The target was a DNA-binding protein from the bacterial phylum Pseudomonadota.

Target sequence: MTDVNDTGFAQRLRDLRRQKGLSQSELGKLAELHYTHIGRFERGTSRPGGDTLKRLADALDVTGDYLLEGATNEAAKARFEDRELLRQFQEVEQLPDEDKEVIKKLLDAFLTKKQLQALAK

The starting binder was a helical miniprotein of 88 residues: SEEKKVLKYLKKLHDKYDRAIIAPDQKDYKNPEIAIKIYEEQIKELKKLLKKLNKKGGFPEAIEHAEDQLEYAKDWRKEALEFKKKNQ

The two are predicted to dock like this:
């Protein structure tokens, strides 16, 4: 009987490893694990303990919560240093499509202006 | 020992196929037919090795590692086939 958590964790681990271009041997080296353990984790036949999970998450530049539970925005949370900005984007996502388009246009205009200002130096 | 040599060979074999699968042209199954062929080749090599090890005897750890790799390759070959069906 397959555990749903095992399947989700296993697939997220493999997908993240492949996205970073890491072999199982390379990920094992970064996380201080033998490559056969990575293989078992990715098959869902074994689960990492807390310390091992943290090392895997650190090696993959994500949170341990994302590896364990997944979430549509957990990888984005790991990369945002400005939590208020992240919260604001999450609120924008819930707006009607018309309002989201206005915000997208404003953001694009502002970022374009900043890029042009940097080039004028 | 002879088993340690087999274990070293198994790691080299695993790394060969794993590197082929993570190549940029295989990421996110950009070409699932190539991924399927890589896994099929890996499965064939591992079955051949397992047959030799089981016939000779005395390789319990190497057999365990080879079986782990075999089941890994089978699982992900199945996923690549399912991905191909969904995307033509």
């Amino acid at each position: 009987m397959t555990d749903v958590n095992d399947t989700g964790f296993a697939q997220r681990l493999r997908d993240l490893r492949r996205q970073k271009g890491l072999s199982q041997s390379e990920l094992g080296k970064l996380a201080e694990l033998h490559y056969t353990h990575i293989g078992r984790f990715e098959r869902g036949t074994s689960r990492p303990g807390g310390d091992t999970l943290k090392r895997l998450a650190d090696a993959l530049d994500v949170t341990g919560d994302y590896l364990l539970e997944g979430a549509t925005n957990e990888a984005a949370k790991a990369r945002f240093e400005d939590r208020e900005l992240l919260r604001q984007f999450q609120e924008v996502e819930q707006l009607p499509d018309e309002d989201k388009e206005v915000i997208k246009k404003l953001l694009d205009a502002f970022l374009t202006k900043k890029q042009l200002q940097a080039l004028a130096k | 020992s002879e088993e340690k040599k087999v274990l070293k060979y198994l790691k080299k074999l695993h790394d060969k196929y794993d590197r082929a699968i993570i190549a940029p042209d295989q990421k996110d199954y950009k070409n699932p037919e190539i991924a399927i062929k890589i896994y099929e080749e890996q499965i064939k090599e591992l079955k051949k090795l397992l047959k030799k090890l089981n016939k000779k005897g005395g390789f319990p750890e190497a057999i365990e590692h080879a079986e782990d790799q075999l089941e890994y390759a089978k699982d992900w070959r199945k996923e690549a086939l399912e991905f191909k069906k969904k995307n033509q």

The site was largely helical and rich in arginine. On the target, R14, R17 and R18 led through a short loop to Q24 and S25, while a further helix presented Y35, T36, R40, E42 and R43. The binder faced these mainly with its first and third helices. All structures and outcomes here came from computation, and none was measured. Each design was made from, and compared with, the incumbent, the best design up to that point.

## Design 1: positions 10 and 11

L to M at position 10 and K to S at position 11, in the first helix, made no appreciable difference to predicted binding. Position 10 still only grazed target Y35, and serine lay against that ring as lysine had. Binder D15 lost its hydrogen bond to target S25, while binder Q69 settled closer against target Y35. The lysine's length and charge seemed dispensable. The starting design remained the incumbent.

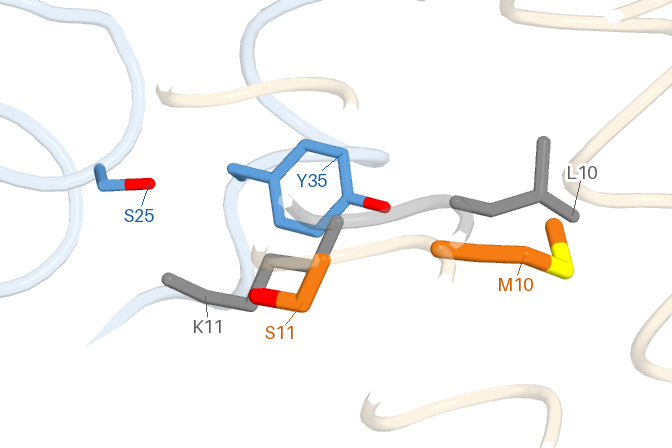
K to S at position 11 and L to M at position 10 near target S25 and Y35, with old side chains gray, new ones orange and target residues blue. Here and below, any dashes link polar atoms that lie close in one sampled model; only those that persist from model to model count as bonds in the text.

## Design 2: position 18

After D to S at position 18, in the first helix, modelled binding moved downward. The aspartate had formed a salt bridge with target R17, hydrogen-bonded to the backbone of target Q24 and rested against target S23 and Q24. With serine, the binder could not be placed reliably. A short, neutral hydroxyl probably could not replace a carboxylate that served both an arginine and the backbone. The mutation was dropped.

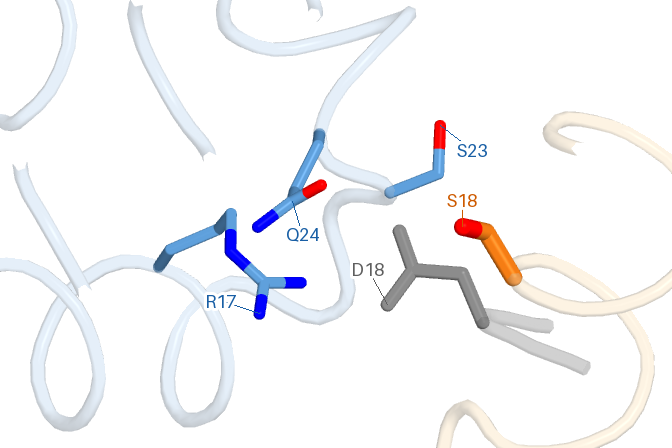
D to S at position 18, with target R17, S23 and Q24.

## Design 3: positions 18, 26 and 79

With D to A at position 18, Q to I at position 26 and E to K at position 79, the predicted interface became much weaker, and no dependable binding mode emerged. Alanine removed the carboxylate that had engaged target R17. Binder Q26, in a loop, had bonded to target R18 through its backbone, and the lysine put a positive charge on the third helix near target R14. Design 2 made position 18 a likely contributor, though the others could have added to the loss. None was kept.

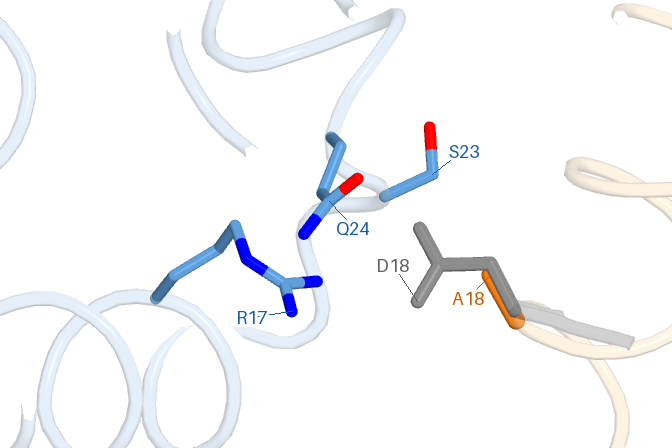
D to A at position 18, laid onto the earlier design's pose, with target R17, S23 and Q24.

## Design 4: position 71

E to D at position 71, in the third helix, had little predicted consequence for complex formation. The shorter acid lay against target R43 as glutamate had, although binder D68 lost its salt bridge to that arginine. Side-chain length seemed to matter little here, and the incumbent stood.

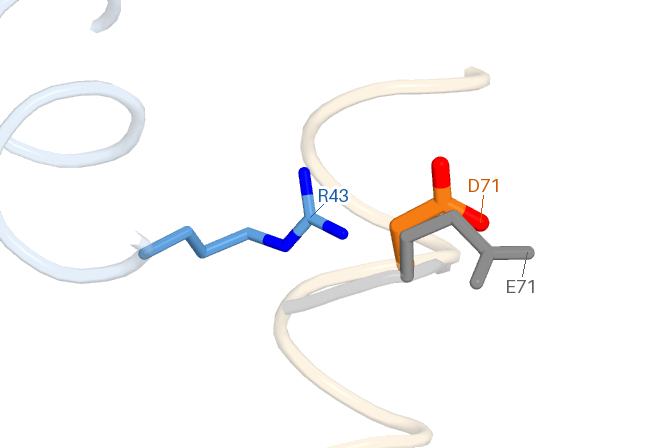
E to D at position 71, with target R43.

## Design 5: position 29

Per the model, Y to E at position 29 moved binding neither up nor down. This loop tyrosine had only brushed target R14 and R18, whereas glutamate formed salt bridges with both. It also sat close to the like-charged target D15, which may have cancelled the benefit. The mutation was not adopted.

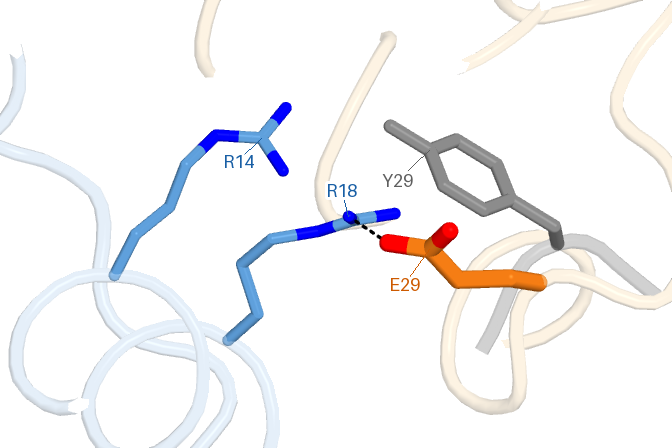
Y to E at position 29, with target R14 and R18.

## Design 6: positions 39 and 68

Under Y to E at position 39 and D to Y at position 68, the interface was predicted to weaken greatly. Binder Y39, in the second helix, had hydrogen-bonded to target R14, and binder D68, in the third, had bridged target R40 and R43. The variant had no trustworthy pose. Putting a bulky neutral ring between those arginines was a plausible cause, but could not be separated from the loss of the tyrosine. Both mutations were discarded.

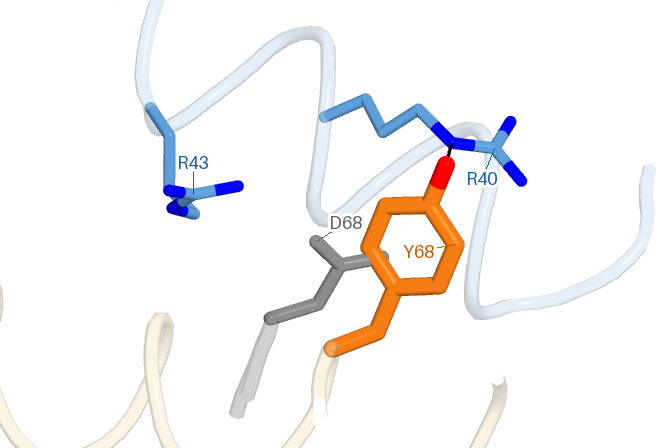
D to Y at position 68, with target R40 and R43.

## Design 7: positions 11 and 39

K to R at position 11 with Y to H at position 39 brought a large predicted loss, and the binder's placement became uncertain. Arginine kept the charge but added bulk beside target Y35, while histidine may have been too short to reach target R14 as tyrosine had. Either could have been responsible, and neither was retained.

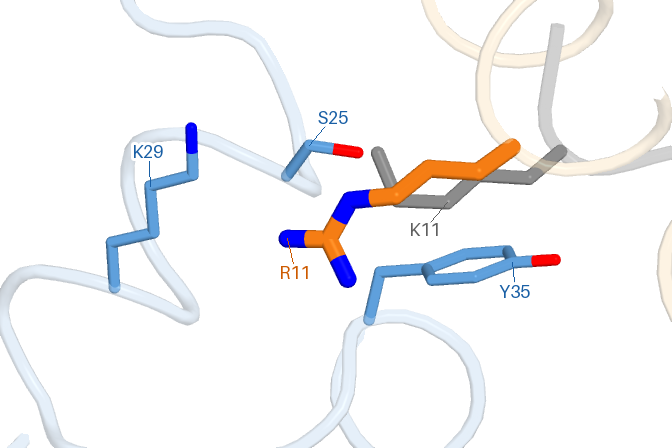
K to R at position 11, with target S25, K29 and Y35.

## Design 8: position 69

After Q to N at position 69, in the third helix, modelled binding moved upward. Asparagine preserved the hydrogen bond to target Y35, and binder I22 gained contact with target R18 and G21. The shorter amide may have let the binder seat more snugly. This design became the incumbent.

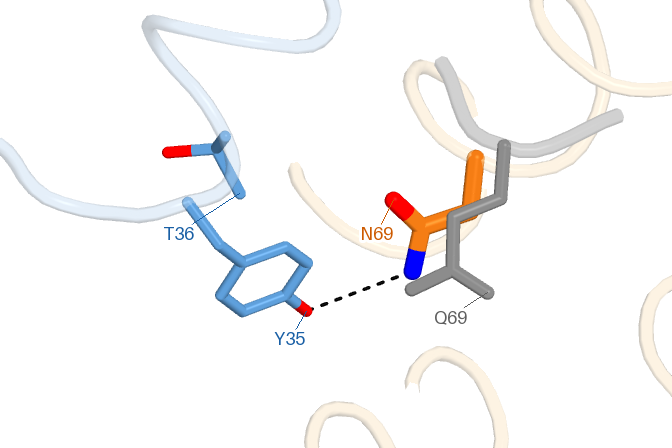
Q to N at position 69, with target Y35 and T36.

## Design 9: positions 39, 64 and 72

With Y to W at position 39, E to W at position 64 and Y to S at position 72, the computed interface became far weaker, leaving no credible pose. Binder Y72 had reached from the third helix to hydrogen-bond with target R14, R17, Q24 and E42, its ring lying over target G39 and R43. Serine could hardly fill that space. The tryptophans also replaced a hydrogen-bond partner of target R14 and an acid near target R40, so the cause was not isolated. The incumbent stayed.

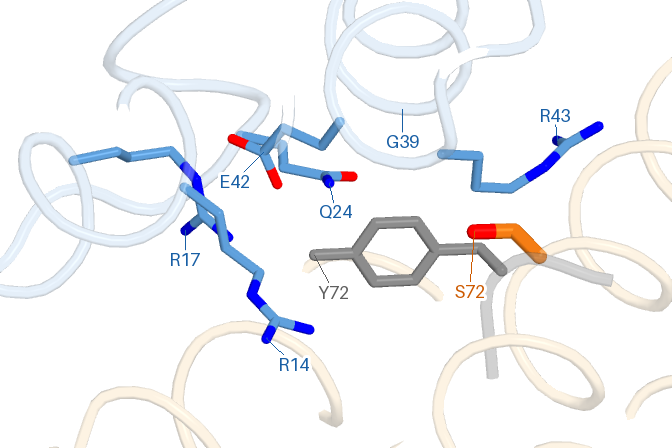
Y to S at position 72, with target R14, R17, Q24, G39, E42 and R43.

## Design 10: positions 10, 19 and 79

The predicted consequence of L to K at position 10, R to Y at position 19 and E to D at position 79 was a large loss. In the incumbent, binder L10 had skimmed target Y35, binder R19 had paired with target E26, and binder E79 had hydrogen-bonded to target Q11. The variant could not be docked convincingly. Tyrosine could not supply the salt bridge, and aspartate had less reach, but their shares were unknown. All were set aside.

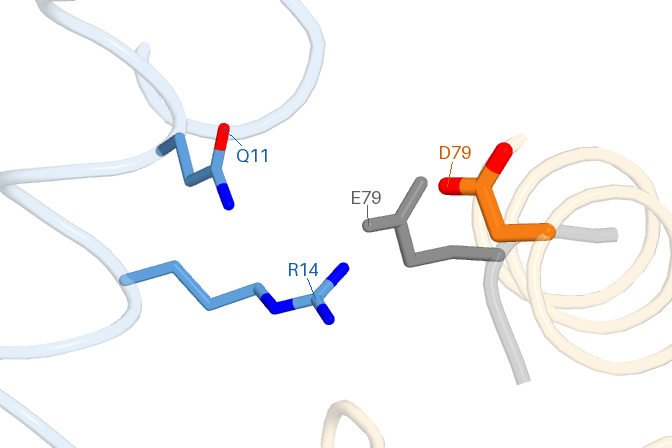
E to D at position 79, with target Q11 and R14.

## Design 11: positions 19, 29 and 76

Per the model, R to K at position 19, Y to N at position 29 and W to N at position 76 sent binding sharply downward. Lysine kept the salt bridge to target E26. However, position 29 lost its hydrogen bond to target R14, and the asparagine at position 76, in the third helix, scarcely reached the arginine that tryptophan had covered. Binder Y72 also lost its bond to target R14. Stripping large side chains from around that arginine was the likeliest explanation. Nothing was carried forward.

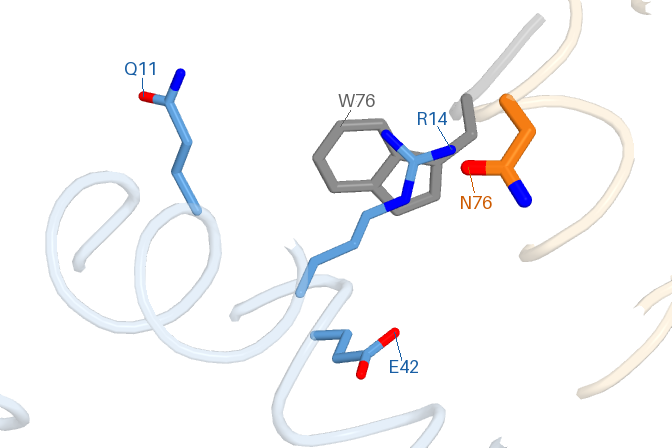
W to N at position 76, with target Q11, R14 and E42.

## Design 12: positions 65 and 71

Under H to Q at position 65 and E to Q at position 71, both in the third helix, the predicted interface became weaker. The glutamines lay against target T36 and R43 respectively, just as their predecessors had, so the contacts did not explain the decline. The incumbent was retained.

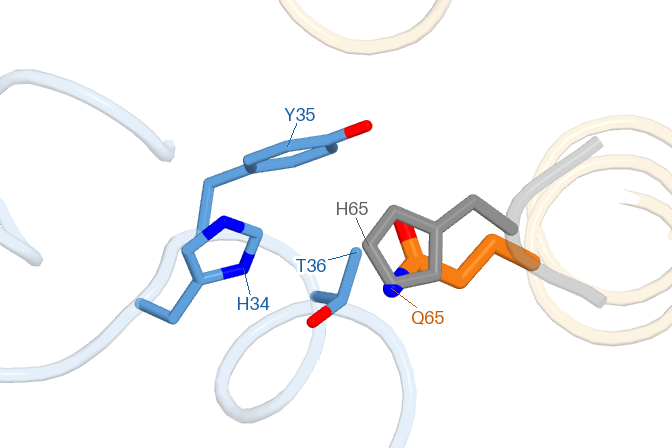
H to Q at position 65, with target H34, Y35 and T36.

## Design 13: positions 18 and 72

D to N at position 18 and Y to H at position 72 together caused a large loss in computed binding, with no reliable pose. Asparagine kept the aspartate's shape but lacked its charge for target R17. Histidine kept a ring but lacked the hydroxyl that had reached toward target R14, R17 and E42. Both changes disturbed the same polar network, and both were dropped.

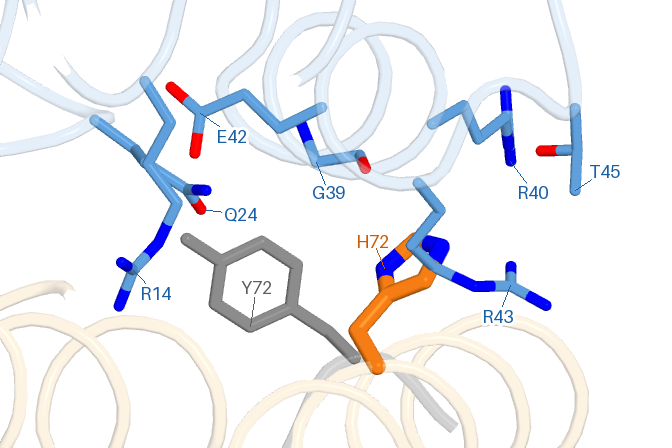
Y to H at position 72, laid onto the earlier design's pose, with target R14, Q24, G39, R40, E42 and R43.

## Design 14: position 64

After E to Q at position 64, in the third helix, modelled binding moved downward. Glutamate had made only glancing contact with target R40, and glutamine made no lasting contact. Since the two are similar in size, the result suggested that the negative charge helped even without a close salt bridge. The glutamate stayed.

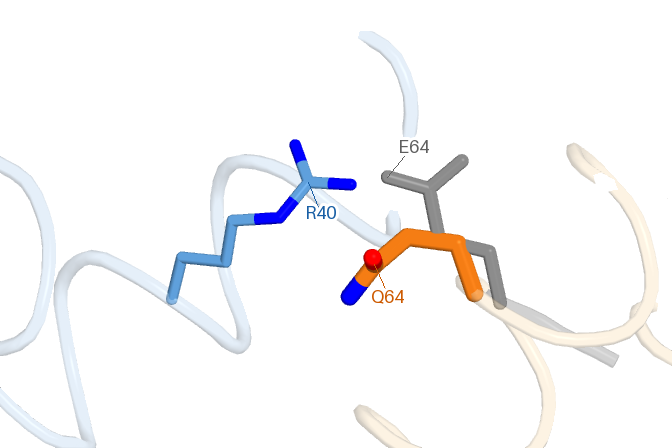
E to Q at position 64, with target R40.

## Design 15: positions 11 and 75

With K to E at position 11 and D to H at position 75, the predicted interface became much stronger. Glutamate stayed against target Y35 and added a hydrogen bond to target S25, while binder D15 switched from target S25 to S23. In the third helix, histidine lay against target R43 in place of the aspartate's salt bridge. Binder W76 gained contact with target E42, and binder H65 left target T36. An acid at position 11 plausibly suited this basic target, but neither mutation was tested alone. Both entered the new incumbent.

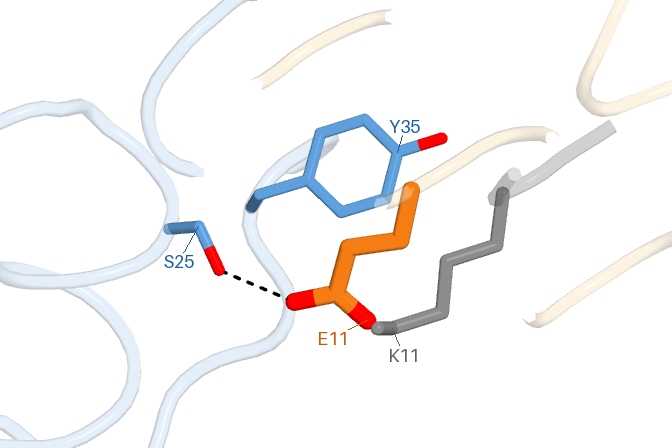
K to E at position 11, with target S25 and Y35.

## Design 16: positions 18 and 72

D to R at position 18 with Y to R at position 72 carried a large predicted loss and left the pose unresolved. Binder D18 had still been paired with target R17, although binder Y72 only lightly touched target R14, Q24 and R43 in this incumbent. Both mutations directed positive charge at the target's arginines, making repulsion a reasonable inference. Neither was kept.

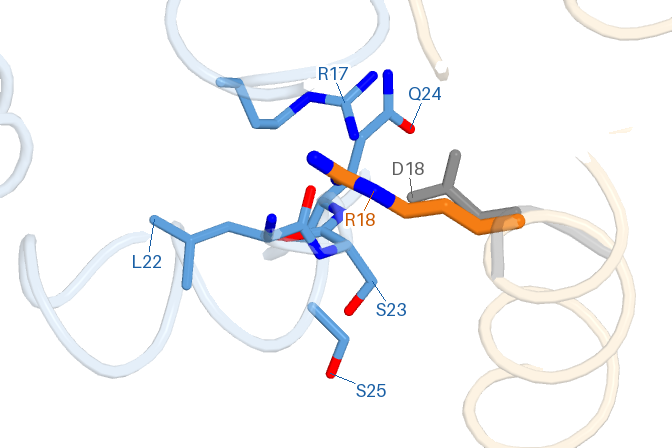
D to R at position 18, laid onto the earlier design's pose, with target R17, S23 and Q24.

## Design 17: positions 14, 26 and 71

Per the model, H to N at position 14, Q to R at position 26 and E to A at position 71 moved binding upward. In the first helix, asparagine kept histidine's hydrogen bond to target Q24 and its contact with target Y35. Position 26 lost its backbone bond to target R18, and alanine sat closer against target R43 than glutamate had. Binder E64 gained a salt bridge to target R40, binder H65 returned to target T36, and binder Y72 regained its bond to target R14. The smaller side chains may have allowed a closer fit, though no single mutation could be credited. This became the incumbent.

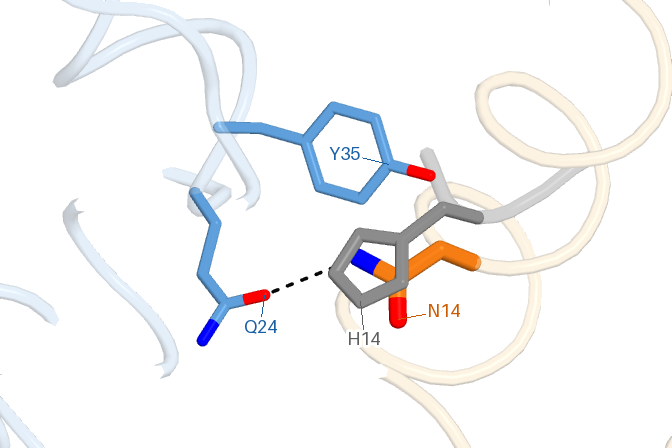
H to N at position 14, with target Q24 and Y35.

## Design 18: position 76

Under W to M at position 76, the predicted interface became neither stronger nor weaker. Methionine still covered target R14 but lost tryptophan's contact with target Q11 and its hydrogen bond to the backbone of target E42. Binder Y39 and Y72 gave up their bonds to target R14, the former turning to target R18, while binder E79 gained a salt bridge to target R14. These exchanges apparently balanced, and tryptophan stayed.

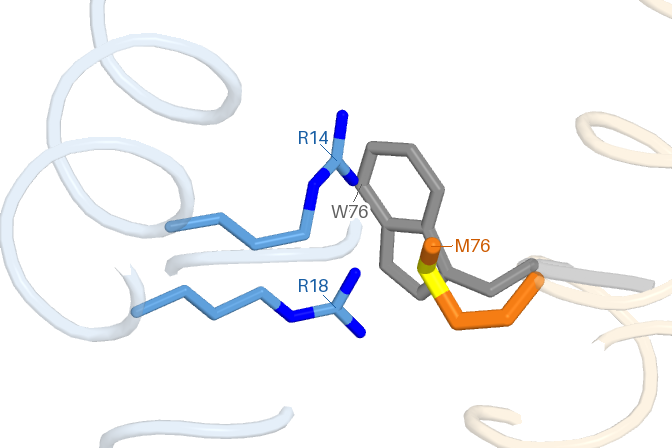
W to M at position 76, with the old binder laid onto the new pose, beside target R14 and R18.

## The resulting binder

Design 17 was the best overall, with a confidently modelled interface and much better predicted binding than the start. It carried E11, N14, R26, N69, A71 and H75 as its mutations.

Final sequence: SEEKKVLKYLEKLNDKYDRAIIAPDRKDYKNPEIAIKIYEEQIKELKKLLKKLNKKGGFPEAIEHAEDNLAYAKHWRKEALEFKKKNQ

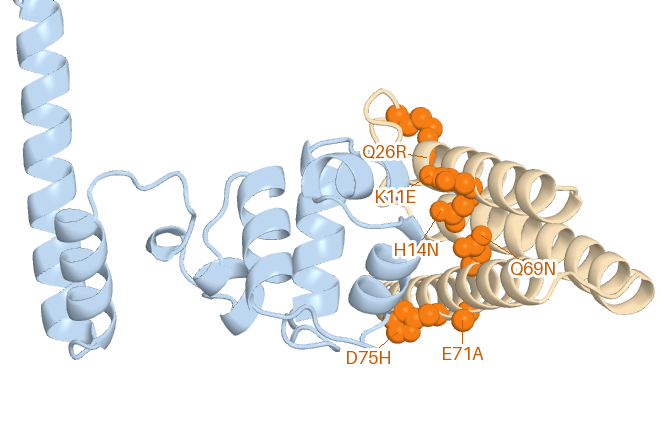
The whole final complex, with the target pale blue, the binder pale orange and side chains that differ from the start as orange spheres.

## What the target wanted

The predictions favored acids facing the target's arginines: binder D18 at target R17, and binder E64 and D68 at target R40 and R43. Single mutations supported this at positions 18 and 64. Charge was not a universal gain, since an acid at position 29, near target D15, added nothing, and the best design had neutral residues at positions 71 and 75.

Around target R14, the predictions favored tyrosines at binder positions 39 and 72 and a large hydrophobic residue at position 76, where tryptophan or methionine served. Every design replacing either tyrosine fared far worse, though always with other mutations present. Near target Q24, S25 and Y35, the preferred set was asparagine at binder positions 14 and 69 with glutamate at position 11, of which only position 69 was changed alone to that residue. Binder R19 supplied a positive partner for target E26, and binder I22 covered the target's G21 and L22 loop.

The predictions argued against neutralizing binder D18 or E64, aiming positive charge into the arginine cluster, and trading the large side chains around target R14 for small polar ones.